Scientist: We're looking at a two-helix minibinder against an oxidoreductase from Gammaproteobacteria. The target chain, possibly one domain of the protein, reads: MPKPAKGNTPQPENPAKLIVDGAVTTNEWQLVSREEAPQNLGADTLETTRLILPLEAWKTAKTELGDQSLRLGVWLDSDEAADLLGEDARALSVIAVHFPSFADGRGFTTGRLLRERYGFRGELRAVGNFMRDQLTYLRRCGFNAFAFQGDEPLEKLLASLHDFSDSYQAAVDQPVPLFRRRGLA
The binder we start from reads: QSEEEEEKEEMLEFLEEDLRQLERILRRLAKNKDDEEAREKYEKFLMFYESLKEYYYYIRGKLEEIRRERQ
How does it sit?

Colleague: Both helices lie on a mostly helical face of the target. On helix 1, the binder's E6 and E10 form salt bridges with the target's R117, and E17 and D18 do the same with R112. Between those charges, binder F14 rests on R112, L113 and E116, while Q21, L22 and I25 cover Y137. On helix 2, M47 and K44 lie against F102, F45 against D133, F48 against F108 and Q134, and Y55 against R106. The S51 side chain hydrogen-bonds to the backbone of A103. Keep in mind that the structures are computed, and the binding effects, however plausible, are only predictions too.

Scientist: The first mutant has four edits: L to A at position 15, R to Y at position 28, K to L at position 41 and Y to D at position 55. What do the old residues do?

Colleague: L15 only grazes the target's T109, R28 touches nothing steadily, K41 sits on D133 and Y55 on R106. Together the edits are predicted to be damaging, so the starting design remains the running best. The model gives no clear pose, so there are no new contacts to read. Losing K41's positive charge beside acidic D133 may contribute, but the four can't be separated.

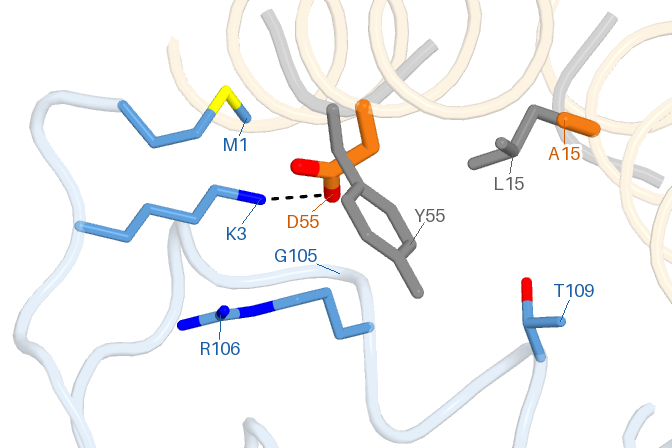
Close-up of Y to D at position 55 and L to A at position 15, with old side chains gray, new ones orange and target residues, including R106 and T109, blue. Only one of the repeated predictions is pictured each time, with dashes for its possible hydrogen bonds; the description keeps to bonds found in a majority of the models.

Scientist: Next, L to K at position 22, F to M at position 45, M to L at position 47 and F to D at position 48.

Colleague: These replace L22 on Y137, F45 on D133, M47 on F102, and F48 on F108 and Q134. The mutant is much less likely to bind than the running best, by the model, and is dropped. Its pose is uncertain. A likely factor is that two greasy contacts become charged, at 22 and 48, though no single edit can be blamed.

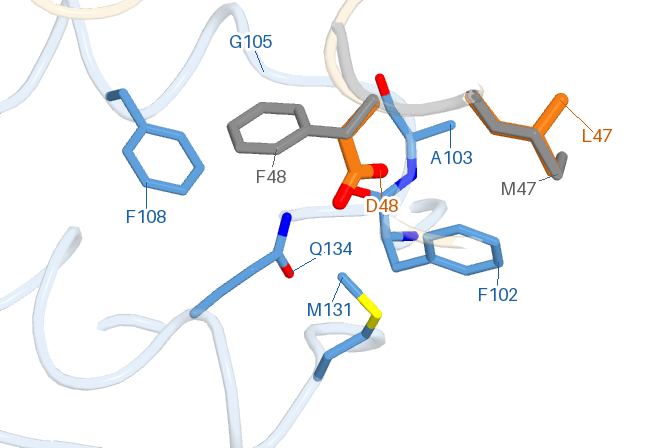
Close-up of F to D at position 48 and M to L at position 47, laid onto the earlier design's pose, near target residues F102, F108 and Q134.

Scientist: Now a single edit, F to V at position 14, where the phenylalanine covers the target's R112, L113 and E116.

Colleague: That one is expected to hurt badly, and the running best stands. No reliable placement comes out for V14. Valine is greasy too, but much smaller, so it probably fills too little of the space over those three residues.

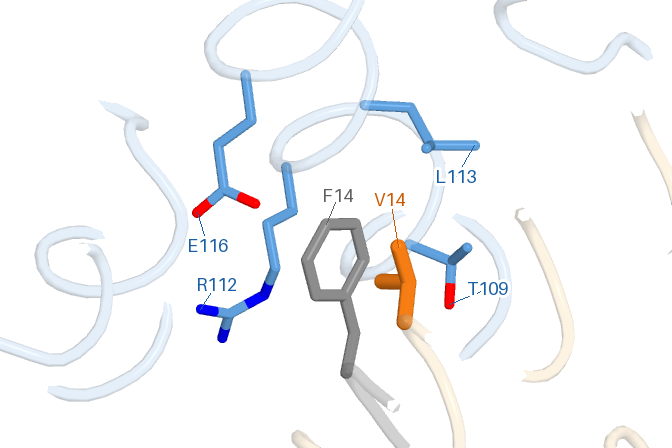
Close-up of F to V at position 14, with target residues T109, R112, L113 and E116.

Scientist: What about F to E at position 45, on helix 2?

Colleague: F45 lies against the target's D133. With this edit alone, binding is predicted to be severely damaged compared with the running best, which is kept. The model can't place the mutant with confidence. The simplest inference is charge: glutamate puts a negative group where the target already has one.

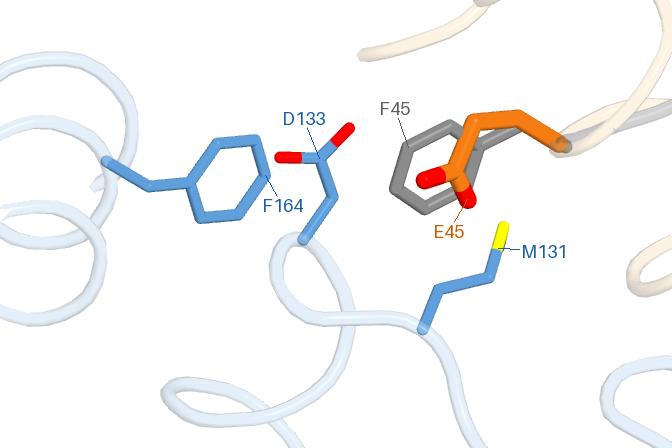
Close-up of F to E at position 45, laid onto the earlier design's pose, with target residues M131, D133 and F164.

Scientist: Another set of four: F to Y at position 14, L to D at position 15, I to M at position 25 and E to I at position 54.

Colleague: Before the change, F14 covers R112, L113 and E116, L15 grazes T109, I25 sits on Y137 and E54 on M1. By the model, this mutant is far less likely to bind than the running best, so nothing carries forward. It has no trustworthy pose. Placing a charge at the greasy L15 may be part of it, but tyrosine at 14 is never tested alone.

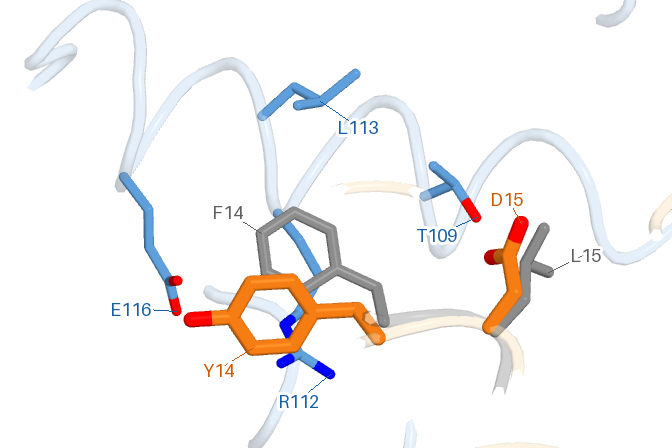
Close-up of F to Y at position 14 and L to D at position 15, laid onto the earlier design's pose, with target residues T109, R112, L113 and E116.

Scientist: And E to Q at position 6, E to R at position 7, F to Q at position 14 and R to Q at position 24?

Colleague: E6 has its salt bridge with R117. E7 lies on D83, L113 and R117, with its negative charge close to that of D83. F14 is on its usual three residues, and R24 has no steady contact. The set is predicted to be highly damaging, and the starting design is still the running best. Again the interface is left unresolved. Glutamine at 6 gives up the charge that pairs with R117, and glutamine at 14 gives up an aromatic ring; either could matter.

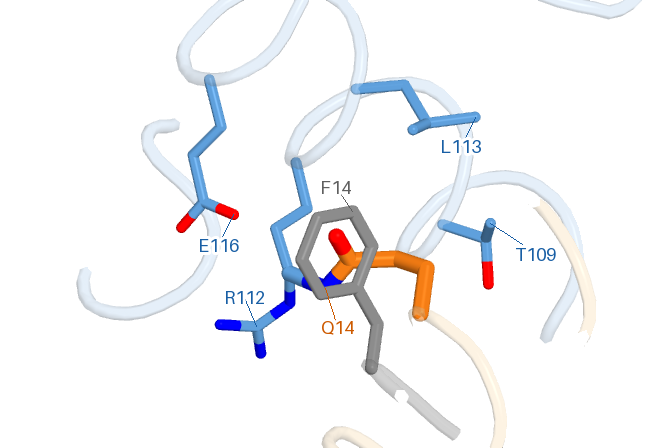
Close-up of F to Q at position 14, with target residues T109, R112, L113 and E116.

Scientist: Position 7 comes up again, with E to F there, plus R to K at position 28, N to H at position 32 and S to N at position 51.

Colleague: E7 has the contacts just described, R28 and N32 touch nothing steadily, and S51 bonds to the A103 backbone. This mutant is predicted to be strongly advantageous and becomes the running best, with all four edits carried forward. F7 now reaches A81, A82, D83, L113, R117 and Y118. N51 keeps the hydrogen bond to the A103 backbone, while K28 and H32 still touch nothing. L22 loses Y137. The likeliest source of the gain is F7, which swaps a charge near D83 for a broad greasy surface, but no mutant isolates it.

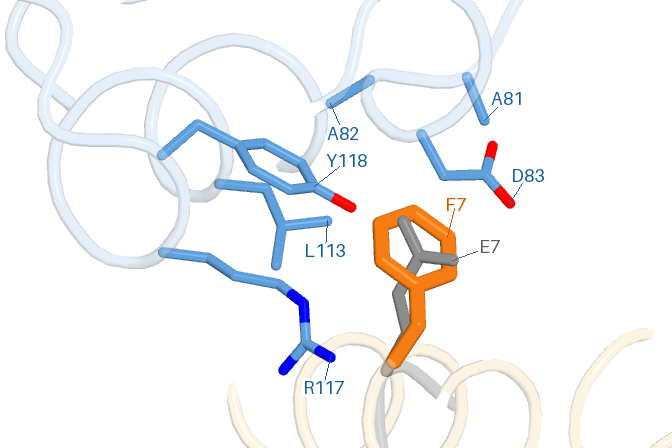
Close-up of E to F at position 7, with target residues A81, A82, D83, L113, R117 and Y118.

Scientist: On that background, F to W at position 45?

Colleague: F45 now touches the target's M131 and D133. The edit is expected to help, and W45 joins the running best. Tryptophan keeps both contacts, adds Q134 and hydrogen-bonds to D133. Elsewhere, the F14 backbone gains a hydrogen bond to R112, while K41 loses its salt bridge with D133 and E54 its contact with M1. A plausible reason is that tryptophan is larger than phenylalanine and can also hydrogen-bond through its side chain.

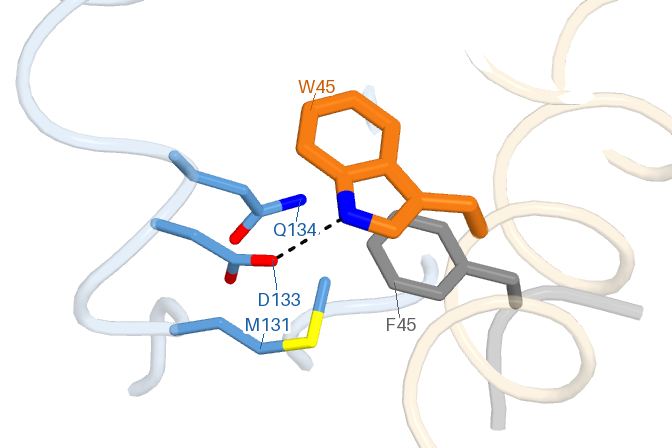
Close-up of F to W at position 45, with target residues M131, D133 and Q134.

Scientist: Then E to D at position 3, D to E at position 35, M to A at position 47 and F to Y at position 48.

Colleague: E3 sits near the target's E87, a like charge, and D35 has no steady contact. M47 rests on F102, and F48 on G105, F108 and Q134. The combination is much less likely to bind than the running best, by the model, and is set aside. No dependable pose emerges. Alanine at 47 leaves little side chain to cover F102, which may count, but the set doesn't show which edit does the harm.

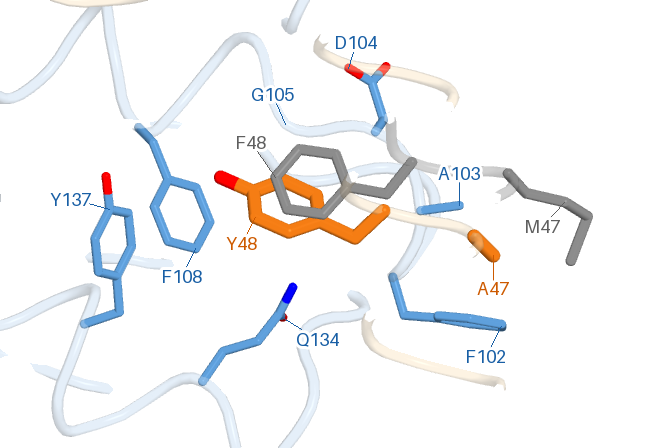
Close-up of F to Y at position 48 and M to A at position 47, with target residues including F102, G105, F108 and Q134.

Scientist: And F to L at position 48 by itself?

Colleague: The old ring lies on G105, F108 and Q134. Exchanging it for leucine is predicted to be advantageous, so L48 enters the running best. Leucine keeps F108 and picks up A103 and D104, giving up G105 and Q134. Nearby, M47 reaches A103; on helix 1, E17 packs against R112 and Q21 hydrogen-bonds to R140. Perhaps the smaller greasy side chain simply fits better here, though the contacts don't prove it.

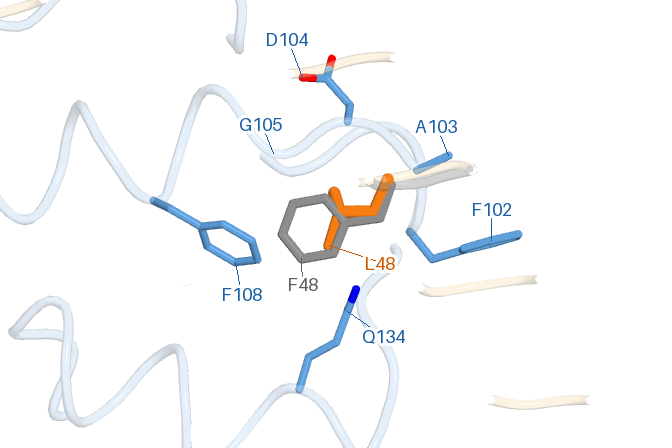
Close-up of F to L at position 48, with target residues including A103, D104, F108 and Q134.

Scientist: Back to position 14, with F to I.

Colleague: F14 packs on R112, L113 and E116, and its backbone hydrogen-bonds to R112. Isoleucine is predicted to be tolerated, about level with the running best, which keeps F14. I14 holds R112 and L113 and adds T109, but loses E116 and the backbone bond. E17 and L52 also lose packing, on R112 and R106. Isoleucine is still bulky and greasy, which may be why little changes.

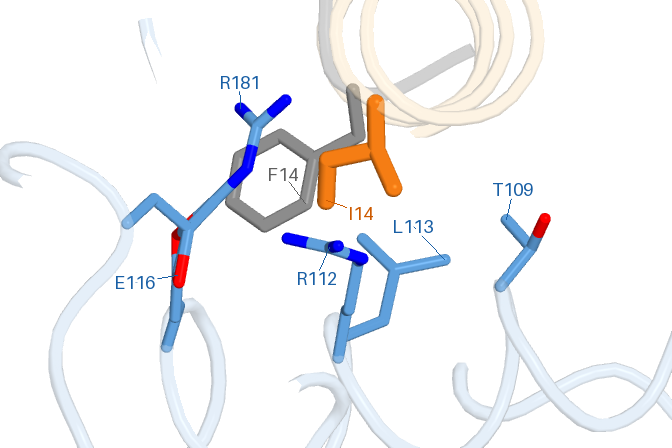
Close-up of F to I at position 14, with target residues T109, R112, L113, E116 and R181.

Scientist: Another group: E to Q at position 3, E to K at position 6, E to L at position 10 and K to E at position 41.

Colleague: E3 and E6 are only marginally in contact with R117. E10 packs on L113 and R117 and has a salt bridge with R117, and K41 sits on D133. Together the edits are expected to hurt a great deal, so the running best is unchanged. The binder shifts: Q3 meets A103, E41 meets L178, and K6 and L10 touch nothing steadily. F7 loses R117 and Y118, and M11 loses L113. Removing E10's charge opposite R117 is a reasonable suspect, but only one among four edits.

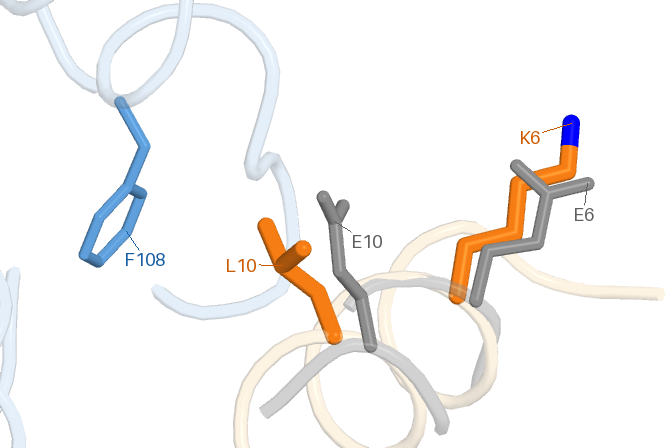
Close-up of E to L at position 10 and E to K at position 6, with the old binder laid onto the new pose, near target residue F108.

Scientist: E to N at position 54?

Colleague: E54 just reaches the target's M1. Asparagine there is predicted to be neutral, and the running best keeps E54. N54 has no steady contact, and Q21 loses its hydrogen bond to R140. With so little contact to begin with, the small effect makes sense.

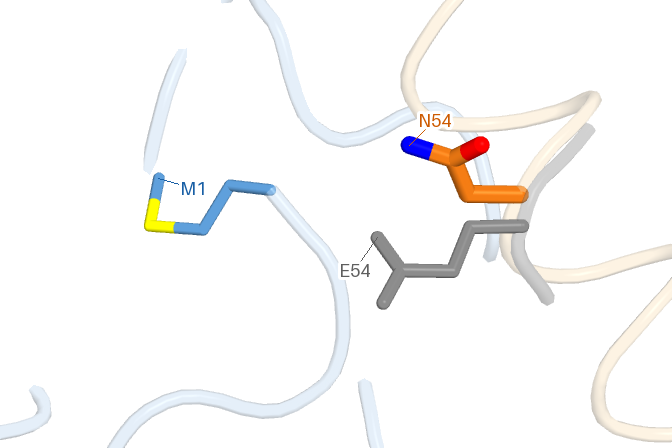
Close-up of E to N at position 54, with target residue M1.

Scientist: And E to D at position 17, where the glutamate packs on R112 and forms a salt bridge with it?

Colleague: By the model, the mutant is about as likely to bind as the running best, so E17 stays. D17 keeps both the packing and the salt bridge, presumably because it carries the same negative charge.

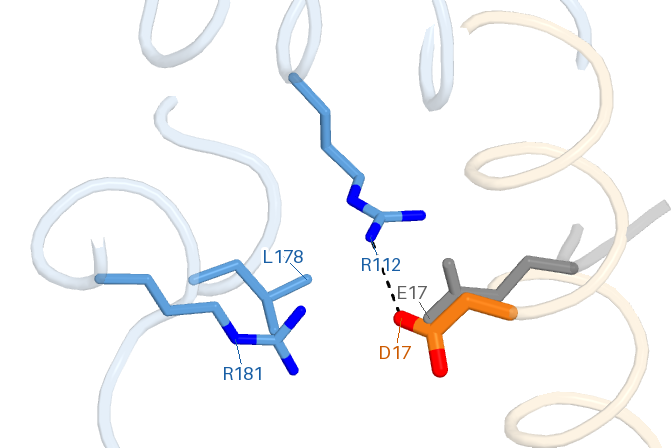
Close-up of E to D at position 17, with target residues R112, L178 and R181.

Scientist: Position 14 once more, F to N.

Colleague: F14 still covers R112, L113 and E116, with its backbone bonded to R112. Asparagine is predicted to be highly damaging, and the running best is retained. The pose moves, leaving N14 barely in reach of Y137. M11 loses L113, E17 its packing on R112, and D18 its hydrogen bond to T109. A small polar side chain is probably a poor replacement for a large greasy one here.

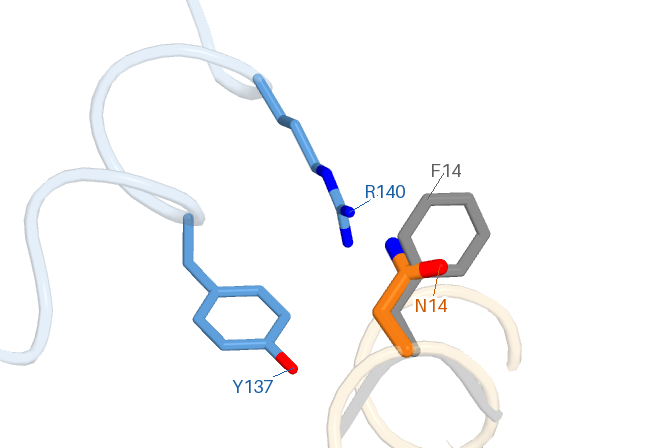
Close-up of F to N at position 14, with the old binder laid onto the new pose, near target residues Y137 and R140.

Scientist: So which design comes out on top?

Colleague: The one with F7, K28, H32, W45, L48 and N51, predicted to be far better than the start. Its sequence is: QSEEEEFKEEMLEFLEEDLRQLERILRKLAKHKDDEEAREKYEKWLMLYENLKEYYYYIRGKLEEIRRERQ

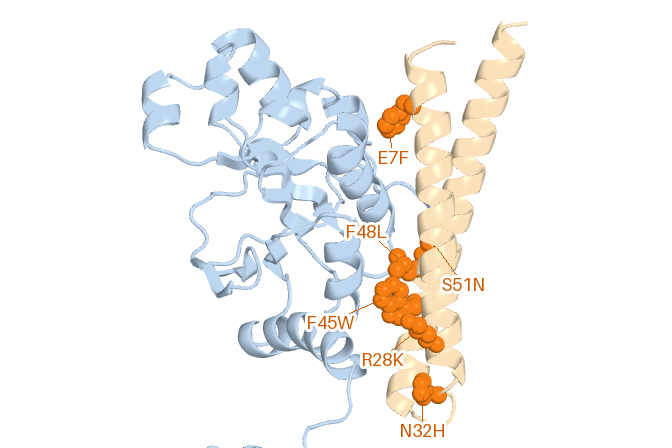
The whole final complex, with the target pale blue, the binder pale orange and the side chains that differ from the start shown as orange spheres.

Scientist: What does this target want from a binder, then?

Colleague: The predictions favor a bulky, greasy side chain at position 14, over the target's R112 and L113. Phenylalanine and isoleucine score alike, while valine, tried on the starting design, and asparagine are both expected to hurt badly. Position 45 favors a large aromatic, tryptophan above phenylalanine, and no negative charge beside D133. Position 48 favors leucine over phenylalanine, against F108. Phenylalanine at position 7, near D83, L113 and Y118, looks valuable, but it is only tested alongside other edits.

Scientist: And the charged and polar positions?

Colleague: Keep an acid at 17 for R112; glutamate and aspartate do equally well. E10 facing R117 looks worth keeping, though its loss is only tested in a group. At 51, serine and asparagine both hydrogen-bond to the A103 backbone. Position 54 matters little, at least for asparagine. Above all, avoid shrinking position 14 or making it polar, and avoid adding acids next to the target's own.